# Side-chain substitutions in a minibinder against a Bacteroidota RNA methyltransferase

The starting design is a 73-residue minibinder that lays three helices against an RNA methyltransferase from Bacteroidota. No binding was measured, and all structures and outcomes described here are computational predictions.

Target sequence: MLLVAEAPEKPGNIGALLRTADAANIDAVIIANPKTDLYNPNIIRSSVGCVFTVPIATGSTTEVIDFLKAKGINSYCAALTASKPYYEVSFEKASAIVVGTEDQGLTEEWLTHSTQNIIIPMEGVIDSMNVSVAAAVLIFEAKRQRINLN

Starting design: QFESDDDMIKYYLKKAIKILKKKGMSKDEIKRRFSNKFGGASSSSSDDEEVREMAKRNKKLKKLFNKVIEELE

Folding the sequences together gives this model.
């Protein structure tokens, strides 16, 4: 089970994503198209040190997409376009949950190579939430689905 | 609560190393894992200031890591 973040910039969000990945015991976090030094003090602080314990890889967007395909890992991109509610998707096979930025979302390269776009249905007036909160919802649904696997 | 960024970094390095040891990781495995995280990147052949600053931070992190490992022995 992988978490992929495309071009995250804000240290607080990166830290929270790493904390979530640690809490859920994700196999690795992949930072695609990195925009900042992951070991700067603000990220170390906001992750409460999870940056040191969580397995992390980096690469260009294309390299990460190619890696997922080569390993047969299904990619589930959090997006509005051609999406299903997250609870209608099976995460029981090798899966990567892919999140973009709050402002720009995911690139077309991600969306065209996605196994299935997924969405957290929102019932209020806003159409986006904090990326780290969204990632946590998706990750723990995947963990819930995997609890009873043999 | 931390007097400096270095003190904060040392604290979280200690915490991380203790957690990894509790999970059964040997000291040599821990050293190899952190060496891979901080080591290996040479200064870029380009004059990119961002790359040089990242190399400086990685060198500092490696120095702090080695101090923490010695203190935990």
């Amino acid at each position: 089970m992988l978490l992929v973040a495309e071009a995250p910039e804000k240290p607080g969000n990166i830290g929270a994503l790493l904390r979530t990945a640690d809490a859920a015991n994700i196999d690795a976090v992949i930072i695609a198209n990195p925009k900042t030094d992951l070991y700067n003090p603000n990220i170390i602080r906001s992750s409460v040190g999870c940056v040191f314990t969580v397995p992390i890889a980096t690469g260009s967007t294309t390299e990460v997409i190619d890696f997922l395909k080569a390993k047969g890992i299904n990619s589930y991109c959090a997006a509005l376009t051609a999406s299903k509610p997250y609870y209608e998707v099976s995460f029981e096979k090798a899966s990567a949950i892919v999140v973009g930025t709050e402002d720009q979302g995911l690139t077309e390269e991600w969306l065209t190579h996605s196994t299935q776009n997924i969405i957290i249905p929102m019932e209020g007036v806003i159409d986006s939430m904090n990326v780290s909160v969204a990632a946590a919802v998706l990750i723990f649904e995947a963990k819930r689905q995997r609890i009873n696997l043999n | 609560q931390f007097e400096s960024d270095d003190d904060m970094i040392k604290y979280y390095l200690k915490k991380a190393i203790k957690i990894l040891k509790k999970k059964g990781m040997s000291k040599d495995e821990i050293k190899r894992r952190f060496s891979n995280k901080f080591g290996g990147a040479s200064s870029s052949s380009s004059d990119d200031e961002e790359v040089r600053e990242m190399a400086k931070r990685n060198k500092k992190l490696k120095k702090l890591f080695n101090k923490v490992i010695e203190e935990l022995e």

Helix 1 of the binder runs along the target's Pro41, Ile44, Arg45, Val48, Gly49 and Phe52. Helix 2 meets target Tyr39 and Phe52, and helix 3 lies against the loop bearing target Asp37 and Tyr39. Each variant is made from, and compared with, the best design so far, called the baseline. Residues belong to the binder unless assigned to the target.

## 1. p.Ile9Asp/p.Ala16Val

In helix 1, Ile9 packs against target Ile44 and Ala16 against target Phe52. The variant is predicted to leave the binder far less able to bind, and no reliable pose emerges. A charge beside a hydrophobic residue could be responsible, as could crowding by the branched valine.

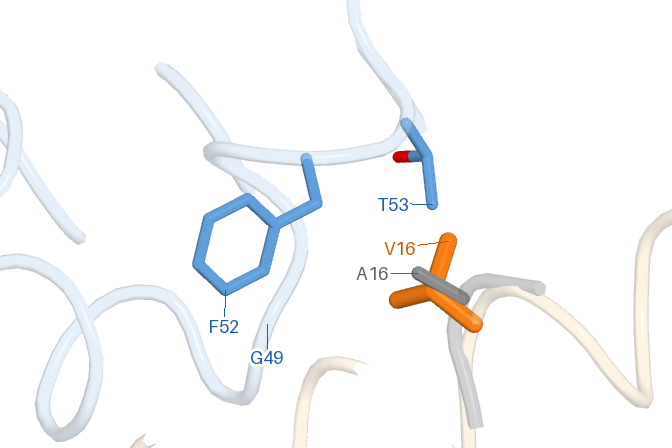
Close-up of p.Ala16Val near target Gly49, Phe52 and Thr53, with the old side chain gray, the new one orange and the target's residues blue. In every panel, a dashed line is a polar contact in that particular model; the text follows the consensus of the predictions, so the two can differ.

## 2. p.Met8Leu/p.Tyr12Arg

Also in helix 1, Met8 touches target Pro41, Ile44 and Arg45, while Tyr12 covers target Ile44, Val48, Gly49 and Phe52. With these substitutions, the modelled association seems to deteriorate. The binder cannot be placed with confidence. Arginine is plausibly a poor cover for so nonpolar a surface, although the leucine may contribute.

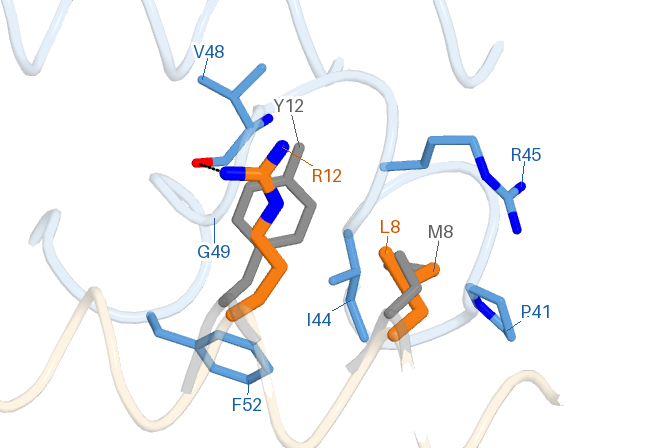
The p.Met8Leu/p.Tyr12Arg substitutions beside target Pro41, Ile44, Arg45, Val48, Gly49 and Phe52.

## 3. p.Gly40Asp/p.Asn58His

Gly40 lies in a loop without a stable target contact, and Asn58 in helix 3 only grazes target Tyr39. The pair is predicted to be beneficial for binding and becomes the baseline. His58 hydrogen-bonds to target Asp37 and packs against both that residue and target Tyr39, while Lys37 loses its hydrogen bond to the same tyrosine. Since Asp40 stays clear of the target, the polar histidine ring is the likelier source of the gain, though it is not tested alone.

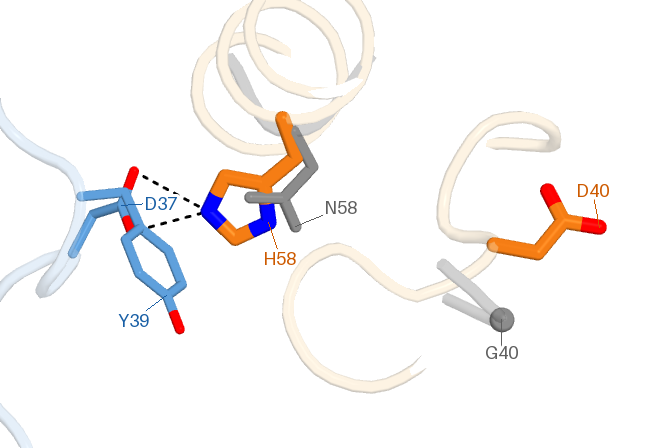
The p.Gly40Asp/p.Asn58His substitutions, shown with target Asp37 and Tyr39.

## 4. p.Arg33Glu

Arg33, in helix 2, donates a hydrogen bond to the backbone of target Thr53. In the model, the variant looks like a better binder than the baseline, and it is carried forward. Glu33 makes no lasting target contact, but Lys37 gains a hydrogen bond to the backbone of target Phe52. Glutamate may help by easing repulsion in this lysine- and arginine-rich helix.

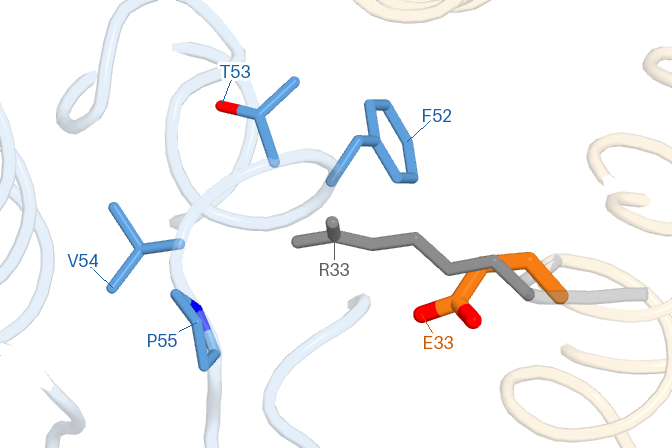
Close-up of p.Arg33Glu near target Phe52, Thr53, Val54 and Pro55.

## 5. p.Arg57Asn

Arg57 of helix 3 forms a salt bridge with target Asp37 and rests against it and target Asn40. The substitution is expected to leave the binder better able to bind, and it joins the baseline. Asn57 hydrogen-bonds to target Asp37 and to the backbone of target Tyr39. A short amide that engages the loop at both points apparently suits it better than a long, flexible cation.

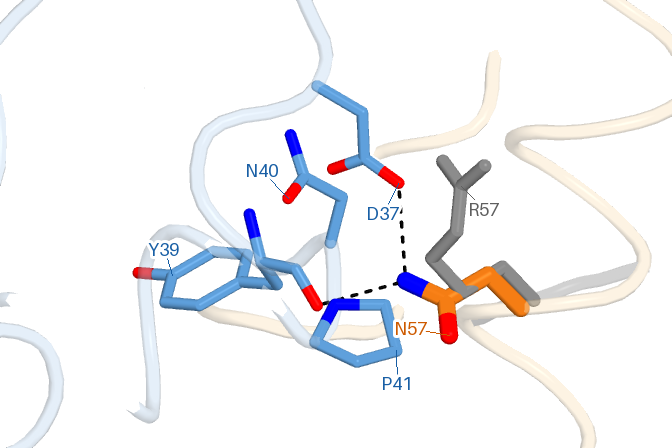
Close-up of p.Arg57Asn with target Asp37, Tyr39, Asn40 and Pro41.

## 6. p.Phe38Leu

Phe38, in helix 2, packs against both target Tyr39 and Phe52. With leucine here, the predicted association deteriorates. Leu38 reaches only the tyrosine. Leu61 now touches target Phe52, while Lys37 leaves target Tyr39 and shifts its backbone hydrogen bond to target Val54. The phenyl ring probably fills the space between the two target aromatics better than an aliphatic group.

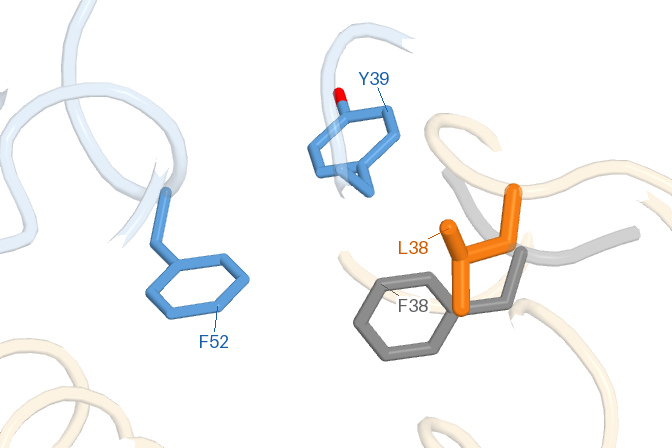
Close-up of p.Phe38Leu with target Tyr39 and Phe52.

## 7. p.Leu20Thr

Leu20 sits in helix 1 and has no persistent contact with the target. The substitution is predicted to be strongly detrimental to binding. Thr20 makes no stable contact either, so the contacts do not explain the loss. A smaller, polar, β-branched residue may disturb the helix or the binder's own packing.

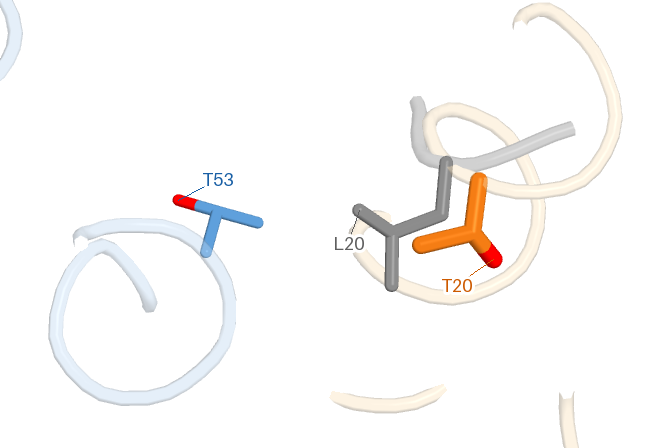
Close-up of p.Leu20Thr, with target Thr53 drawn.

## 8. p.Asp5Phe/p.Leu13Ile

In helix 1, Asp5 touches target Pro41 and forms a salt bridge with target Arg45, and Leu13 packs against target Phe52. The modelled variant looks like a worse binder than the baseline. Both new residues keep the packing partners, but the salt bridge is gone. The cost could equally lie in the bulk of Phe5 or the altered branching of Ile13.

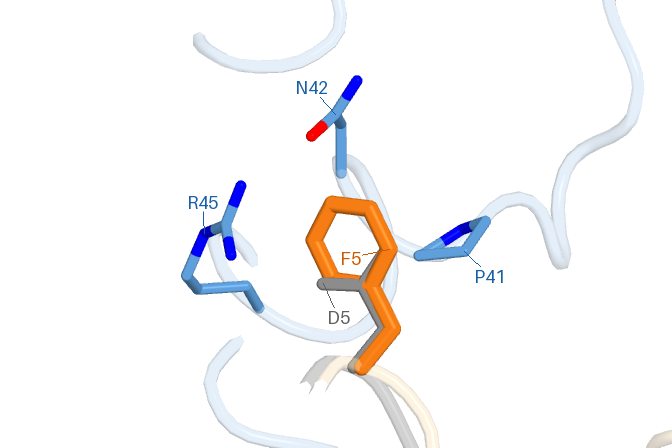
Close-up of p.Asp5Phe with target Pro41, Asn42 and Arg45.

## 9. p.Phe34Tyr

Phe34, in helix 2, lies against target Phe52. The variant is predicted to leave the binder less able to bind. Tyr34 retains that packing and adds a hydrogen bond to the backbone of target Phe52, but Lys37 loses both its bond and its packing to that residue. The hydroxyl seems to displace a neighbour, so the new bond brings no net benefit.

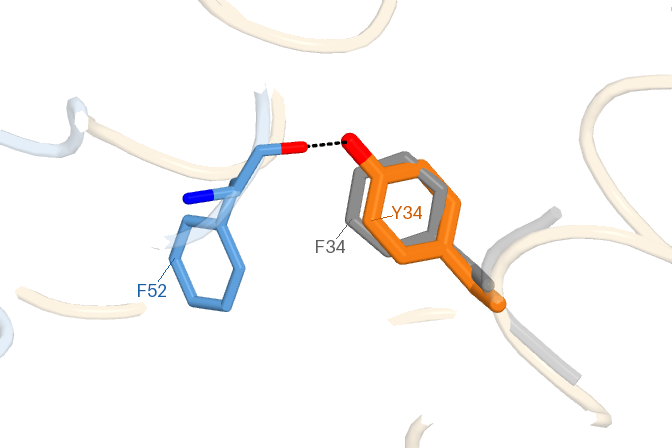
Close-up of p.Phe34Tyr with target Phe52.

## 10. p.Ile9Met/p.His58Pro

Ile9 contacts target Ile44, while His58 hydrogen-bonds to target Asp37 and packs against target Tyr39. With this pair, the computed association deteriorates sharply. Met9 adds a contact with target Pro41 and Leu61 reaches target Ile44, but Pro58 scarcely meets target Asp37, and Phe38 loses both aromatic partners. Proline cannot donate a hydrogen bond and may distort helix 3, making it the likelier, though unproven, cause.

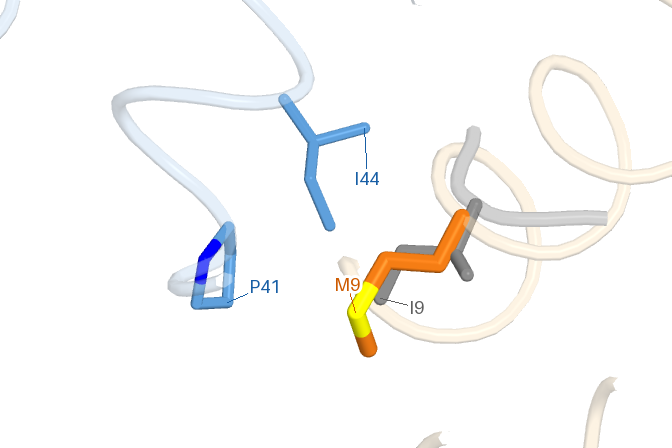
Close-up of p.Ile9Met with target Pro41 and Ile44.

## 11. p.Met8Ile/p.Phe38Gln

Met8 lies across target Pro41, Ile44 and Arg45, and Phe38 spans target Tyr39 and Phe52. The combination is expected to be highly detrimental to binding, and the model offers no dependable pose. A polar amide is probably ill suited to the aromatic patch, and isoleucine may lack the reach of methionine; their effects cannot be separated.

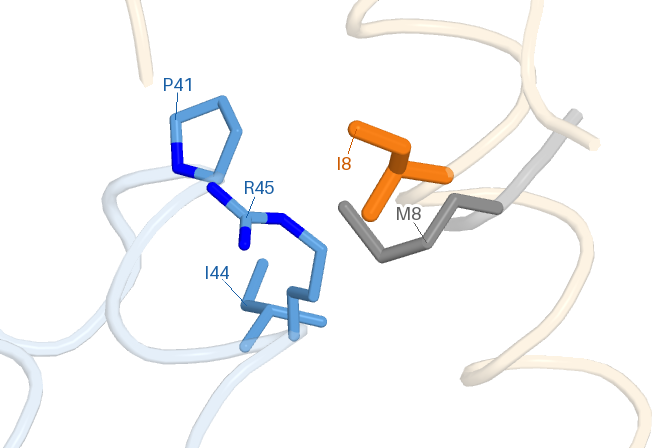
Close-up of p.Met8Ile with target Pro41, Ile44 and Arg45.

## 12. p.Lys37Phe

Lys37, in helix 2, packs against target Tyr39 and Phe52 and hydrogen-bonds to the backbone of the latter. In the prediction, the variant looks like a much worse binder than the baseline. Phe37 touches both rings, and Leu61 gains target Ile44, but the hydrogen bond is lost. The site may need a slender, flexible chain with a polar tip, even though its neighbours are aromatic.

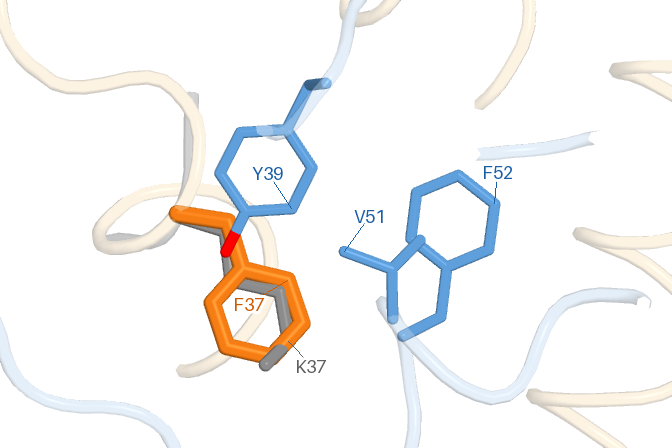
Close-up of p.Lys37Phe with target Tyr39, Val51 and Phe52.

## 13. p.Asp5Val

Asp5 rests on target Pro41 and pairs with target Arg45. The variant is predicted to leave the binder about as able to bind, and the baseline is kept. Val5 preserves the proline contact without the salt bridge, and Ile19 picks up target Thr53. The bridge thus appears dispensable, which suggests that its loss alone does not account for variant 8.

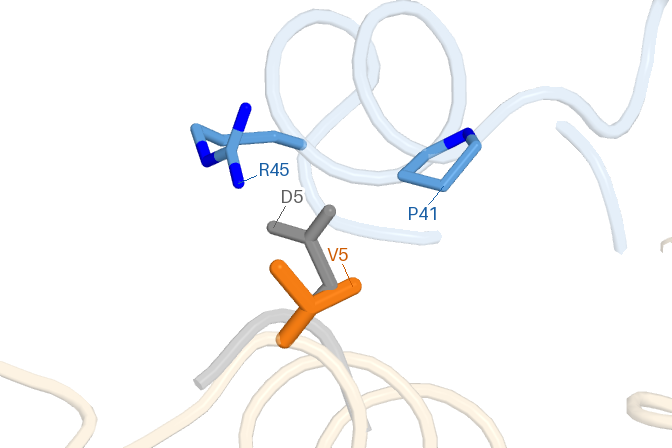
Close-up of p.Asp5Val with target Pro41 and Arg45.

## 14. p.Lys23Arg/p.Ser46Phe

Neither Lys23 in helix 1 nor Ser46 in a loop holds a regular contact with the target. With these substitutions, the modelled association seems to improve, and both enter the baseline. Arg23 hydrogen-bonds to the backbone of target Thr53, which Ile19 now touches, and Phe46 packs against target Pro34, Lys35 and Thr36. Lys37 gives up its backbone hydrogen bond, and His58 its contact with target Tyr39. Extending the interface at both edges presumably outweighs these losses, though neither substitution can be credited alone.

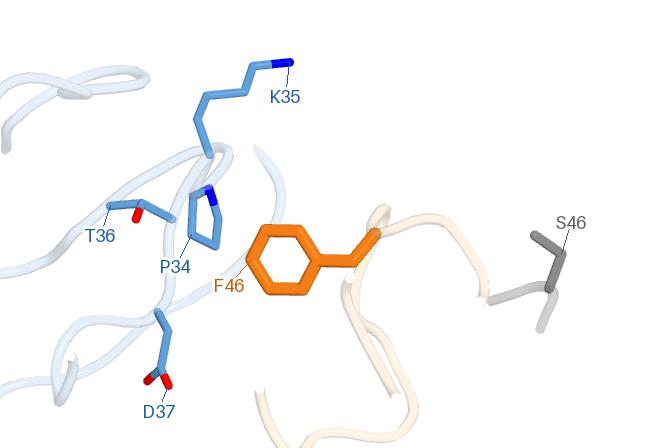
Close-up of p.Ser46Phe with target Pro34, Lys35, Thr36 and Asp37, the old binder laid onto the new pose.

## 15. p.Met54Lys/p.Asn57Arg

In helix 3, Met54 packs against target Asp37, and Asn57 hydrogen-bonds to that residue and to the backbone of target Tyr39. The pair is predicted to be detrimental to binding. Lys54 keeps the packing, and Arg57 regains its salt bridge and its contact with target Asn40, but the asparagine's hydrogen bonds disappear and Phe46 loses target Pro34. The result fits the preference for asparagine in variant 5, although Lys54 may share the cost.

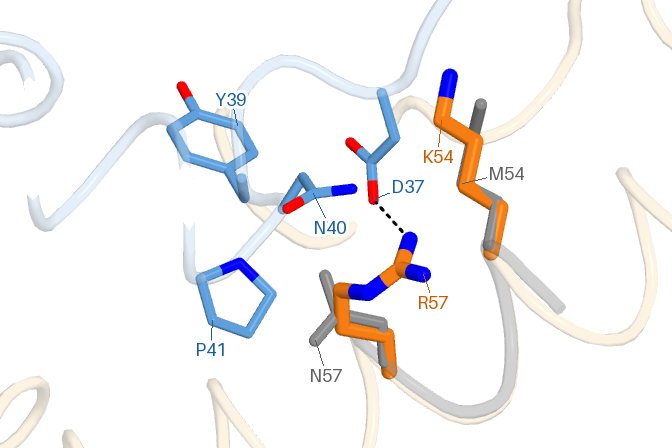
The p.Met54Lys/p.Asn57Arg substitutions beside target Asp37, Tyr39, Asn40 and Pro41.

## 16. p.Leu13Ala/p.Phe38Met

Leu13 and Phe38 both press on target Phe52, and Phe38 also meets target Tyr39. The variant looks, in the model, like a worse binder than the baseline. Met38 keeps both partners, whereas Ala13 only brushes target Phe52. New contacts from Ile9, Lys37 and His58 to target Pro41, Val54 and Tyr39, respectively, do not compensate. Thinner hydrophobic cover around target Phe52, from either substitution, is a reasonable explanation.

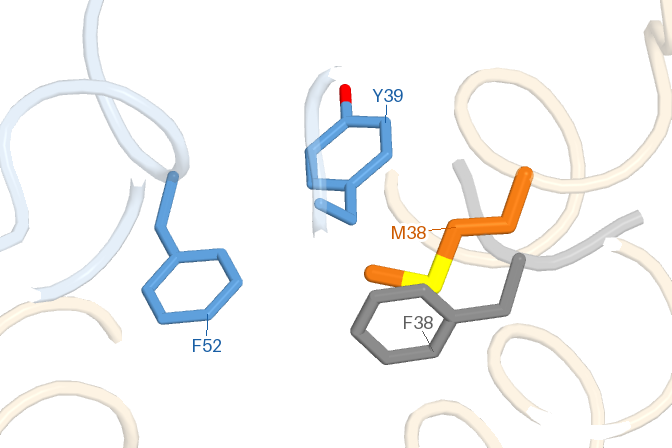
Close-up of p.Phe38Met with target Tyr39 and Phe52.

## 17. p.Ser45Gly

Ser45, in a loop, makes only glancing contact with target Asn33 and Pro34. The variant is expected to leave the binder roughly as able to bind, and it is not adopted. Gly45 has no consistent target contact, implying that the serine contributes little.

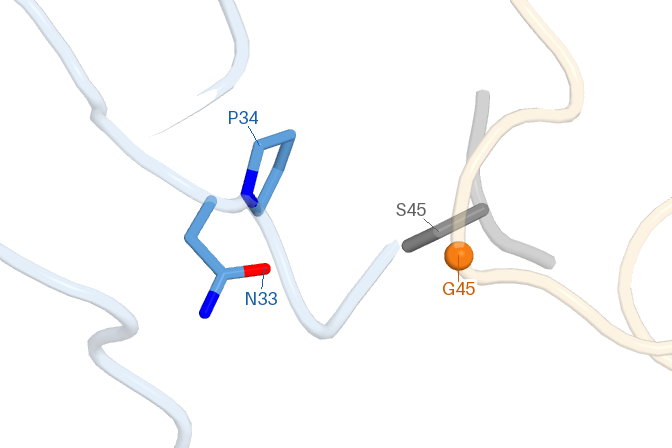
Close-up of p.Ser45Gly near target Asn33 and Pro34.

## 18. p.Ile19Val/p.Phe38Leu

Ile19 of helix 1 touches target Thr53, and Phe38 bridges target Tyr39 and Phe52. With this pair, the predicted association deteriorates. Val19 falls short of the threonine, Leu38 loses target Phe52, and Lys37 and Leu61 rearrange much as in variant 6. Leucine alone is unfavorable there, so the part played by valine remains uncertain.

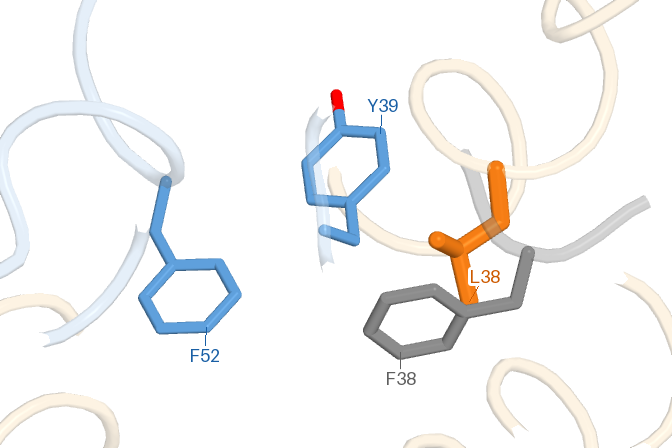
Close-up of p.Phe38Leu with target Tyr39 and Phe52.

## The final design and the preferences of the target

The best design is variant 14, which carries p.Lys23Arg/p.Arg33Glu/p.Gly40Asp/p.Ser46Phe/p.Arg57Asn/p.Asn58His. It is predicted to bind far better than the starting design, with a confidently modelled interface.

Final design: QFESDDDMIKYYLKKAIKILKKRGMSKDEIKREFSNKFGDASSSSFDDEEVREMAKNHKKLKKLFNKVIEELE

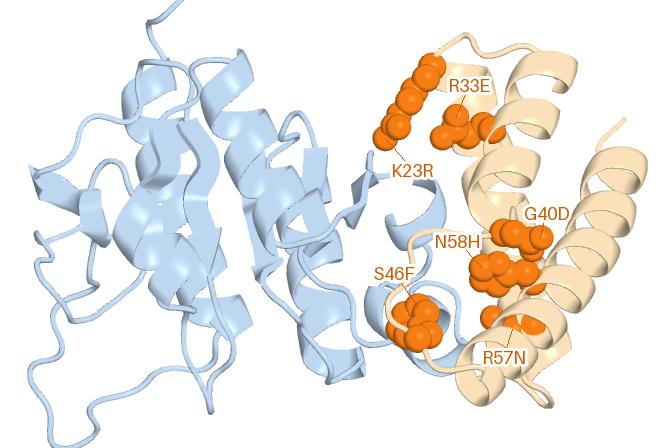
The whole final complex, with the target pale blue, the binder pale orange and the side chains that differ from the start as orange spheres.

The predictions favor close hydrophobic cover of target Phe52, Tyr39 and Ile44. Phenylalanine is preferred at positions 34 and 38, and lysine over an aromatic ring at 37. Met8, Ile9, Tyr12, Leu13 and Ala16 seem worth keeping, although each is changed only in combination, as does Leu20, despite lying outside the interface.

At target Asp37, the predictions favor compact hydrogen-bonding partners, Asn57 and probably His58, over a salt bridge from arginine. They also favor glutamate over arginine at 33, and Arg23 together with Phe46 at the edges, while valine at 5 and glycine at 45 are tolerated. They argue against charged or polar replacements on the hydrophobic face, smaller side chains around target Phe52 and, tentatively, proline in helix 3.